# Designing a minibinder for a DsbE family protein

The target is a DsbE family thiol:disulfide interchange protein from Rhodospirillaceae, possibly a single domain of the full protein.

Target sequence: MPSTLIDQPVPPTDLPGLRAGEAPLTDGEIKALAAKAPLLVNVFGSWCVPCRAEHPFLMELQKQGVTIIGLNQRDKPENAKAFLAALGDPFARIGIDAKGTASLEWGVYGVPETFVIDRAGTIRYRHVGAIDAEVLEEKLRPLLKSLAQ

Starting minibinder, 64 residues: MSARQQKYLRIFVRYLEENGFFEDISDKEFEELKKYRKEVLTLKSEEEVKELAKKVLEELKKRR

The two are predicted to dock like this:
């Protein structure tokens, strides 16, 4: 797998918002949110079984004040909304990647993936696959704390 | 990916998108496209990237 994505800026992004009244999600908006505090970008879909398994950890992070941006890959908006209604909505912003083109440009290998974005808008870490308790406690929390300083 | 490689990947994806490639793409075809992504990262000019995108567009559409 390419390992060079780390330490690169978030790629150009311009996606329709998912929720009612939600503005388009852009790389400018991702960078603006990240400047306030390091954040996560999570690629997900309602059709994605491992996404269900990681969802409680995303909810936990959101409740603790971590900003999480969702990229909804190759999904139907109504299915994505039902998924979030059933499991809870941890996302500050959600962009619709209906064709999967943003995912390709982000270098996404599969779903789910989670990127850690620092305050400069730089990708600092990429987790492939579902977040579990070990990843949350041993990788994500320490990194988010470190990047916030 | 380097900044150049990211630019090339964007050119590749946008060329396919502008030519309608993604309008009817199956999940299998989407996954196959990820394999071409590796080839894009080896190219040395924007012209080579566009030529690969054109070839991919023609080859994958023919298999439908």
């Amino acid at each position: 797998m390419p390992s060079t994505l780390i330490d690169q800026p978030v790629p150009p992004t311009d996606l329709p918002g998912l929720r009612a009244g939600e503005a388009p999600l852009t790389d400018g908006e991702i960078k603006a949110l990240a400047a306030k505090a390091p954040l996560l970008v999570n690629v997900f879909g309602s059709w994605c079984v491992p996404c269900r398994a990681e969802h409680p950890f995303l909810m936990e992070l959101q409740k603790q004040g971590v900003t999480i941006i969702g990229l909804n890959q190759r999904d139907k908006p109504e299915n994505a909304k039902a998924f979030l209604a059933a499991l809870g909505d941890p996302f500050a912003r959600i962009g619709i990647d209906a064709k999967g083109t943003a995912s390709l440009e982000w270098g996404v290998y599969g779903v789910p993936e989670t990127f850690v974005i620092d305050r400069a808008g730089t990708i600092r870490y990429r987790h492939v696959g579902a977040i579990d308790a070990e990843v949350l406690e041993e990788k994500l929390r320490p990194l988010l704390k470190s990047l916030a300083q | 990916m380097s900044a150049r490689q990211q630019k090339y990947l964007r050119i590749f994806v946008r060329y396919l998108e502008e030519n309608g490639f993604f309008e009817d793409i199956s999940d299998k075809e989407f996954e196959e496209l990820k394999k071409y992504r590796k080839e894009v990262l080896t190219l040395k000019s924007e012209e080579e990237v566009k030529e690969l995108a054109k070839k991919v567009l023609e080859e994958l559409k023919k298999r439908r």

The site centres on a helical stretch of the target bearing T101, L104 and E105, with K99 and G100 in the loop before it and G107 to Y109 in the loop after. Q73, R74 and the N-terminal segment complete the surface. The binder meets it with two helices, the loop joining them and its own N-terminus.

All structures and effects on binding here come from computer prediction, so they are informed guesses rather than measurements. Each round makes one or more replacements in the running best, which at first is the starting design.

## Round 1: R14Q

R14Q is predicted to diminish binding. In the binder's first helix, R14 forms a salt bridge with target E105, whereas Q14 keeps no lasting hold on the target. Binder M1 picks up packing against target T4, and binder S26 a backbone hydrogen bond to target R74, but these apparently do not make up for the lost charge pair. R14 stays.

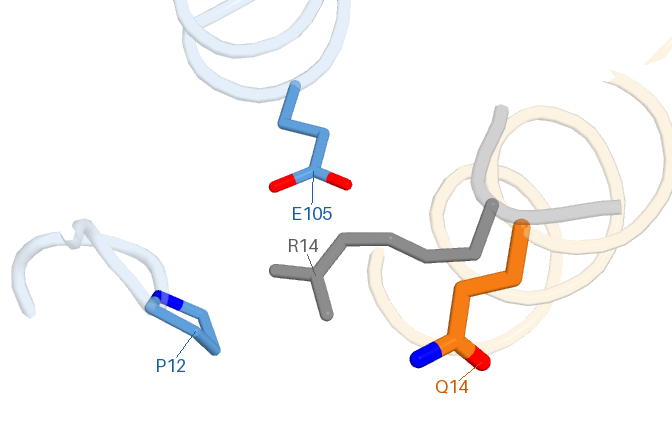
R14Q near target P12 and E105, with the old side chain gray, the new one orange and target residues blue. Throughout, dashed lines are the polar contacts of just the one model drawn; the text follows the consensus of the predictions, so the two can differ.

## Round 2: S2A

S2A is predicted to be harmless, though no improvement. Near the binder's N-terminus, serine only grazes target Q8, while alanine packs against it. Elsewhere, binder L9 loses its packing on target E105 and binder E17 its salt bridge with target K99. Gain and losses may cancel, and the running best is unchanged.

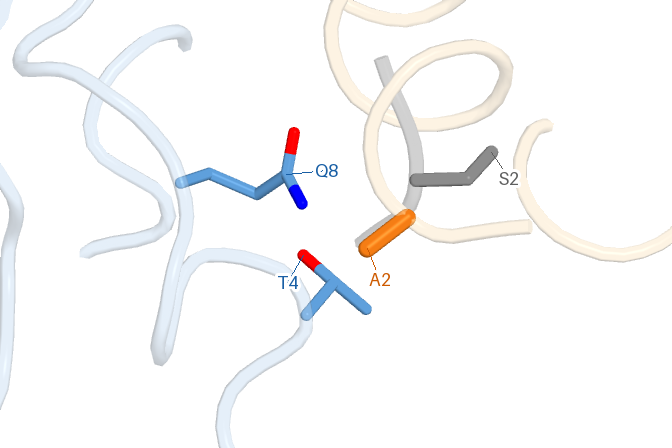
S2A beside target T4 and Q8.

## Round 3: V13N

With V13N, the design is expected to be a much weaker binder. V13, in the first helix, rests against target T101, L104 and E105, and with asparagine the complex can no longer be modelled reliably. A likely reason is that a polar amide gives up water on burial and finds little compensation on this patch. Valine is kept.

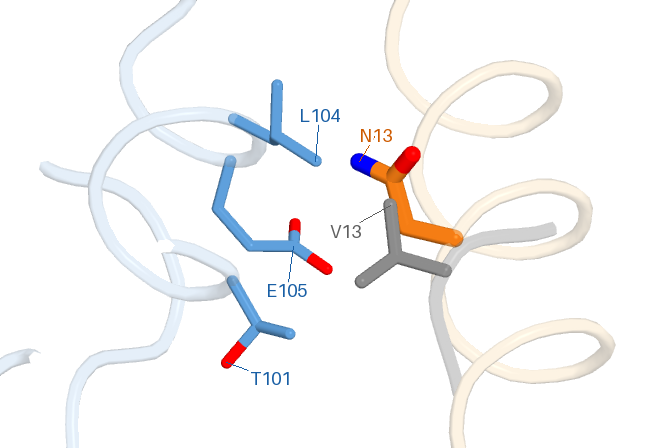
V13N facing target T101, L104 and E105.

## Round 4: E23F

E23F is predicted to be very harmful. E23 lies in the loop between the binder's helices and pairs with the positive charge of target K99. Phenylalanine cannot form that salt bridge, and the variant has no dependable bound arrangement. The position seems to need its charge more than hydrophobic bulk, and E23 remains.

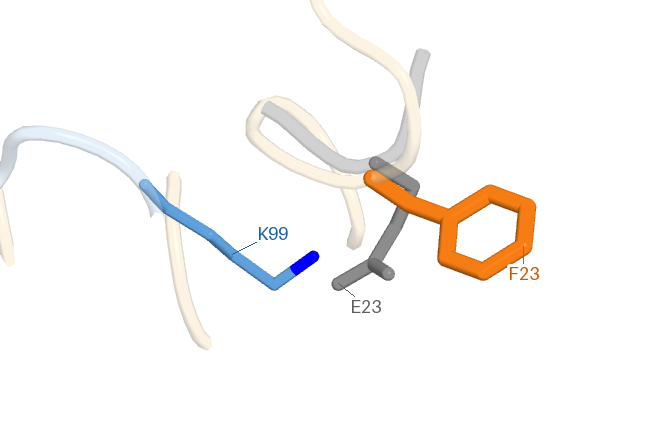
E23F next to target K99.

## Round 5: L9I and F30S

Together, L9I and F30S are predicted to diminish binding sharply, and both are dropped. L9 in the first helix packs against target E105, while F30 in the second lies against target Q73, R74, G100 and L104. The variant cannot be placed with confidence. Serine removes a broad ring surface and isoleucine puts a branch close to the helix backbone, but this round cannot separate their effects.

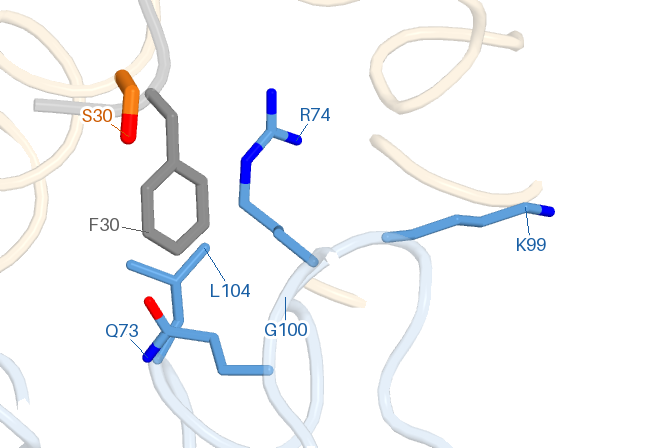
F30S overlaid on the earlier design's pose, with target Q73, R74, K99, G100 and L104.

## Round 6: K34E

K34E is expected to hurt badly. From the second helix, K34 packs along target Y109 and hydrogen-bonds to its backbone. Glutamate is shorter and oppositely charged, and cannot donate a hydrogen bond to a backbone carbonyl as lysine can. That may explain why no credible complex emerges. The lysine stays.

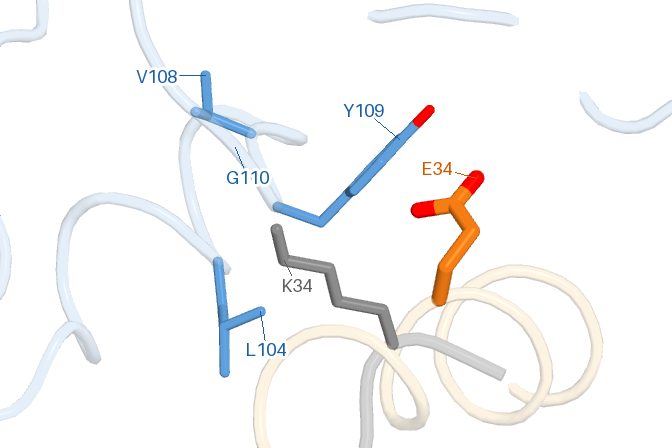
K34E near target L104, V108, Y109 and G110.

## Round 7: S26V and E31D

The design with S26V and E31D is predicted to bind far more weakly and is set aside. Its placement on the target is uncertain, although S26 in the binder's loop only brushes target R74, and E31 in the second helix only brushes target Y109. Such light contacts do not explain the loss. Either replacement might disturb the binder's own shape where the loop enters the helix.

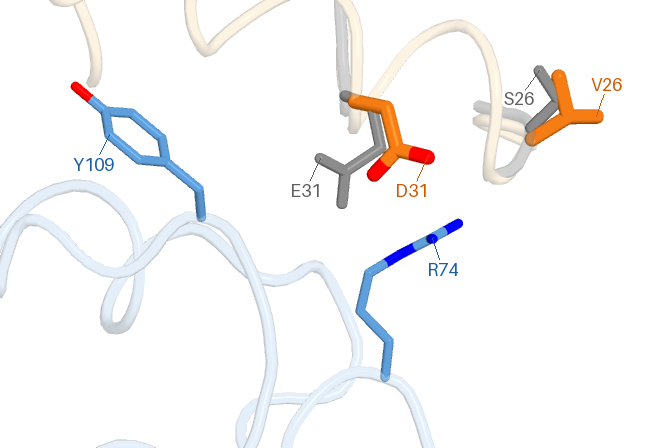
S26V and E31D, with target R74 and Y109.

## Round 8: F30H

F30H is predicted to be severely harmful. Histidine keeps an aromatic ring, but a smaller and more polar one, and no trustworthy binding position is found. The inference is that it cannot match phenylalanine's nonpolar packing against target G100, L104 and their neighbours. The running best keeps F30.

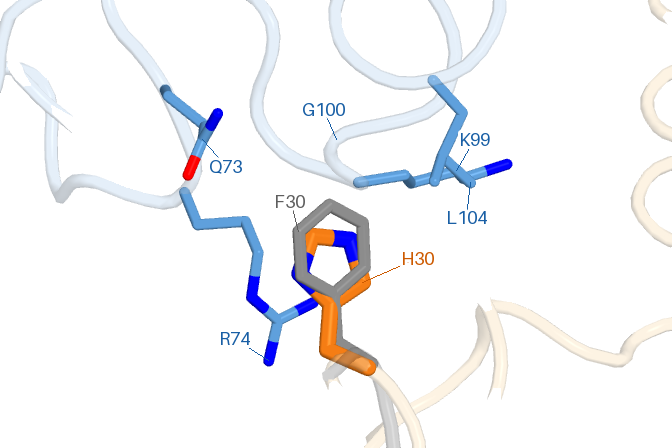
F30H superimposed on the earlier design's pose, with target Q73, R74, K99, G100 and L104.

## Round 9: R10L

R10L is expected to make a much weaker binder. R10, in the first helix, packs against target P12, and the leucine variant has no well-defined place on the target. Leucine can also pack, so the contact alone is an incomplete explanation. Arginine's reach, or its charge near target E105, may be what matters. R10 is retained.

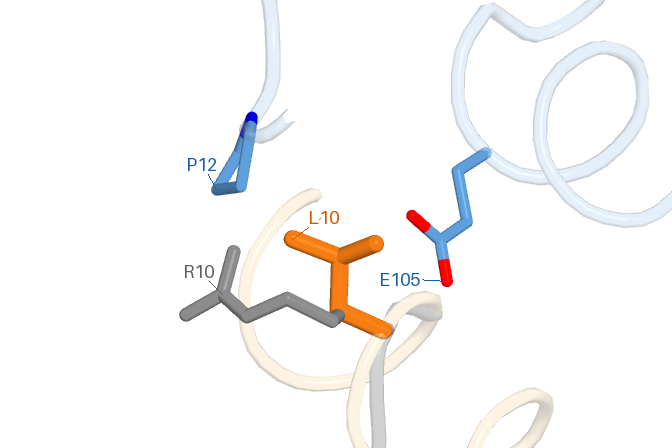
R10L laid over the earlier design's pose, near target P12 and E105.

## Round 10: F30L

Binding is predicted to diminish greatly with F30L, which is discarded. Leucine is hydrophobic, yet it too leaves the complex uncertain. Read alongside histidine, this suggests that binder position 30 needs a large, flat ring to span the surface from target R74 to L104. Neither hydrophobicity nor aromaticity alone seems sufficient.

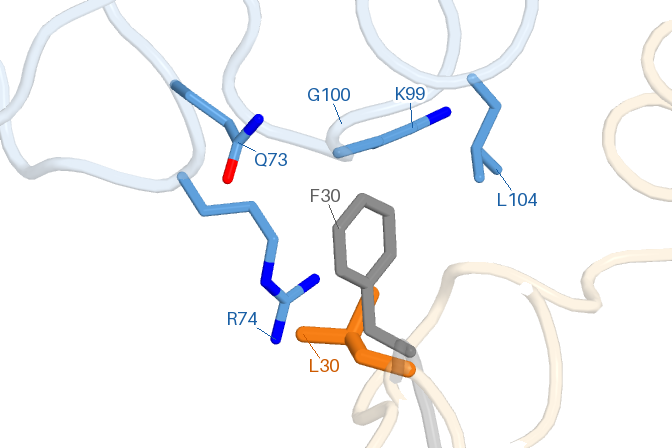
F30L overlaid on the earlier design's pose, among target Q73, R74, K99, G100 and L104.

## Round 11: V13Y

V13Y is predicted to be strongly harmful. Tyrosine is much bulkier than the valine that fits against target T101, L104 and E105, and the prediction settles on no convincing complex. Crowding is the probable cause. Taken with V13N, the result suggests that this position needs something both compact and nonpolar, and V13 stays.

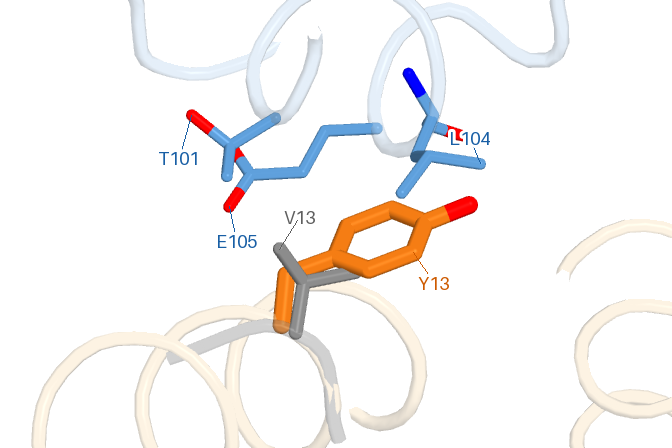
V13Y against target T101, L104 and E105.

## Round 12: F30Y

With F30Y, the design is predicted to bind more tightly. Tyrosine preserves the packing against target R74, G100 and L104, gives up that on Q73, and adds a hydrogen bond to the G100 backbone. Binder M1 also gains packing on target T4, while binder E17 loses its salt bridge with target K99.

The benefit plausibly comes from keeping the six-membered ring that histidine and leucine lack while adding a hydroxyl that has a partner. This variant becomes the running best.

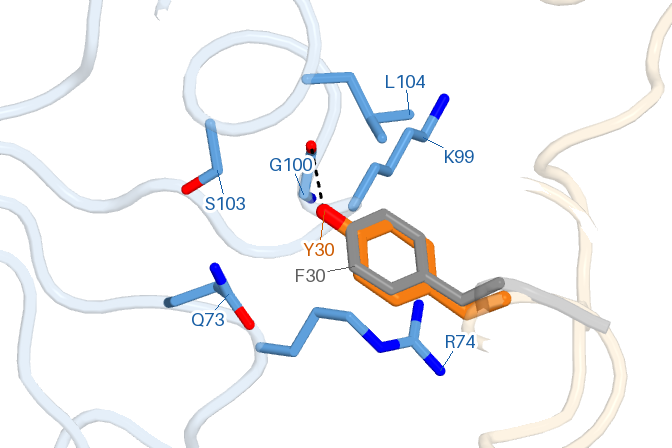
F30Y with target Q73, R74, K99, G100, S103 and L104.

## Round 13: Y30F and R37P

Combining Y30F with R37P is expected to hurt a great deal, so neither is carried forward. F30 regains packing on target Q73 but loses the hydrogen bond to G100. In the running best, R37 of the second helix hydrogen-bonds to the backbone of target G107 and V108 and packs on G107 and Y109, whereas P37 only skims L104 and G107. Binder L33 gains packing on target L104, but binder M1 and Q6 lose theirs on target T4 and L5.

Proline removes arginine's hydrogen-bond donors and tends to disrupt helices. It is the likelier main cause, since F30 was accommodated earlier, but it is not tested alone.

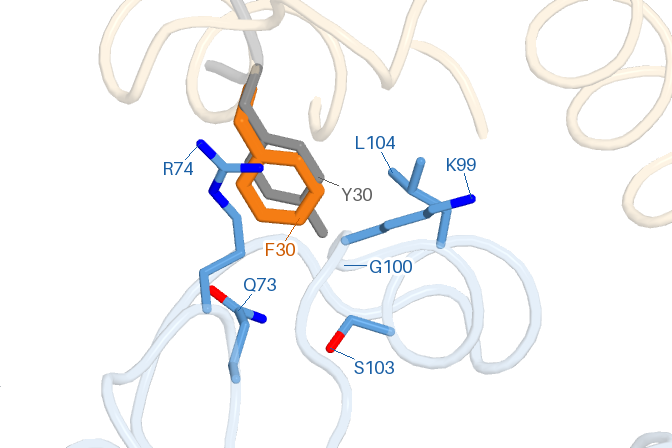
Y30F shown with target Q73, R74, K99, G100, S103 and L104.

## Round 14: L41I

L41I is predicted to leave binding about the same. L41, further along the second helix, makes only glancing contact with target T4, and isoleucine makes no consistent contact. Exchanging similar hydrophobic side chains at the edge of the site appears to matter little, and the running best keeps leucine.

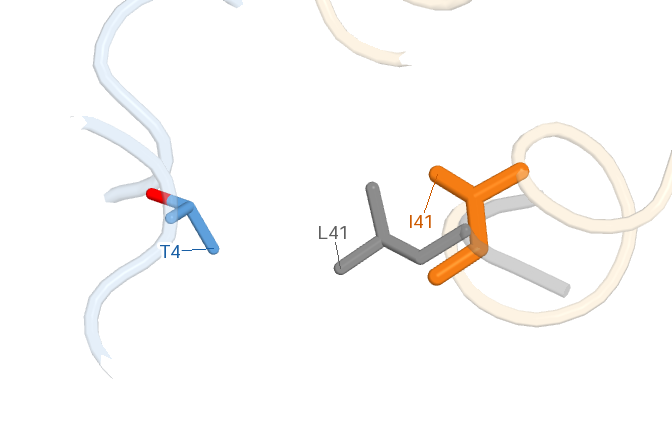
L41I near target T4.

## Round 15: E17D

E17D is predicted to boost binding. In the running best, E17 of the first helix only grazes target K99 and T101. Aspartate forms a salt bridge with K99, and binder Q6 gains packing on target Q8. The charge is unchanged, so the shorter, less flexible side chain probably holds its carboxylate in a better place. D17 joins Y30 in the running best.

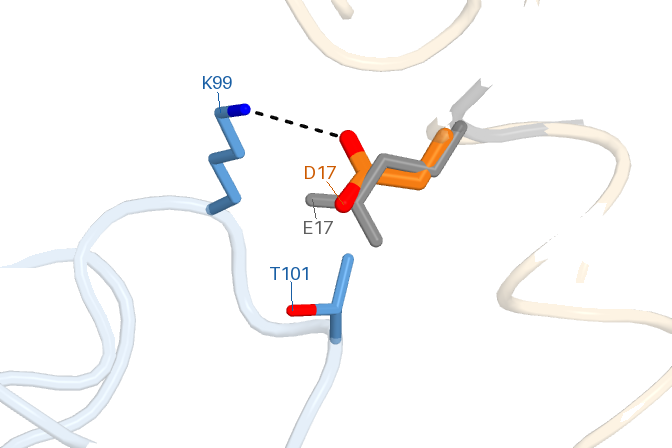
E17D beside target K99 and T101.

## Round 16: F21L and L41I

The pair F21L and L41I is predicted to be helpful, and both enter the running best. Neither position 21, in the binder's loop, nor position 41 has a persistent target contact before or after. Elsewhere, binder R37 gains a hydrogen bond to the backbone of target L104, and binder I25 loses its backbone hydrogen bond to target R74.

Direct contacts do not explain the gain, which may reflect repacking within the binder. L41I alone made little difference earlier, which points toward F21L or the combination, but that test preceded D17.

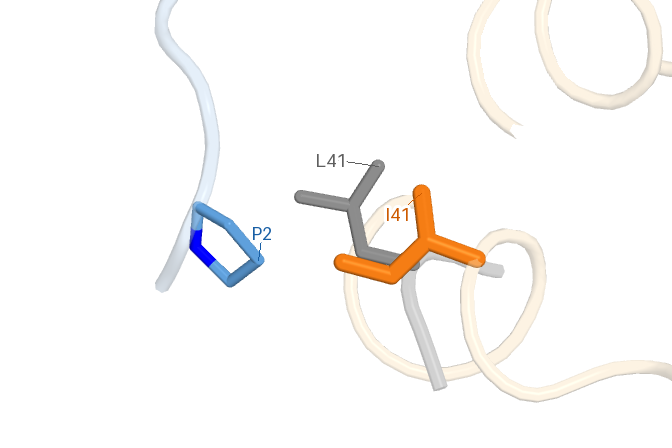
L41I with target P2.

## Round 17: F22E

The F22E variant is predicted to bind much more weakly. From the binder's loop, F22 packs against target K99, T101 and L104, while glutamate finds no stable contact. Binder E23 trades its salt bridge with target K99 for packing on A98 and K99, and binder L21 gains a backbone hydrogen bond to K99. Even beside a lysine, an added acid seems a poor substitute for a ring covering nonpolar surface. F22 stays.

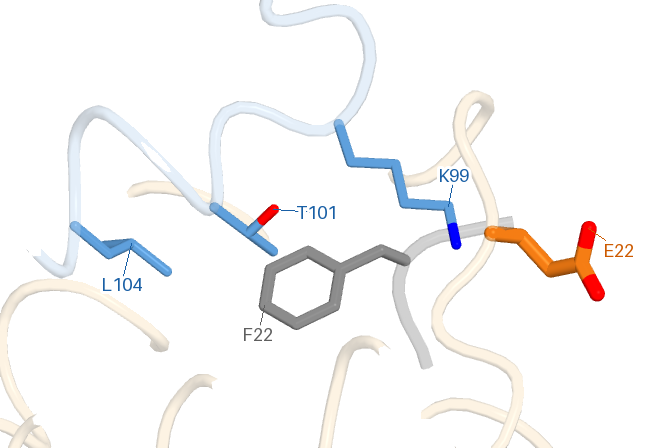
F22E facing target K99, T101 and L104.

## What this target wants from a binder

The best design overall comes from round 16 and carries E17D, F21L, F30Y and L41I. Its interface is modelled with confidence, and it is predicted to bind far more tightly than the starting design.

Final sequence: MSARQQKYLRIFVRYLDENGLFEDISDKEYEELKKYRKEVITLKSEEEVKELAKKVLEELKKRR

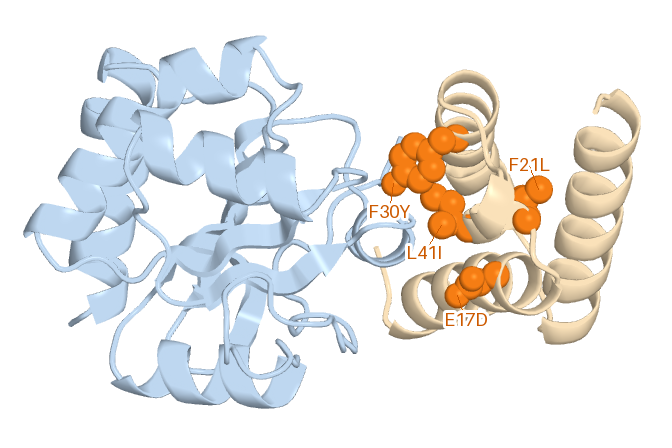
The final complex, with the target pale blue, the binder pale orange and side chains that differ from the start as orange spheres.

The predictions favor a largely nonpolar centre around target L104, built from a compact valine at binder position 13, phenylalanine at 22 and a large aromatic ring at 30. Tyrosine does best at 30, where it also hydrogen-bonds to the backbone of target G100.

Around this centre, they favor complementary charges. Binder D17 and E23 pair with target K99, and binder R14 with target E105. Binder D27 pairs with target R74, though it is never varied. Long basic side chains suit binder positions 10, 34 and 37, with R10 lying against target P12 and E105, K34 reaching the backbone of target Y109, and R37 that of L104 and V108.

The predictions argue against polar or bulky residues at binder position 13, smaller side chains at 30, acids at 22 or 34, removal of the charge at 10, 14 or 23, and probably proline at 37. Conservative replacements at peripheral positions such as 2 and 41 appear tolerated, but light contact with the target does not guarantee that a position is free to change.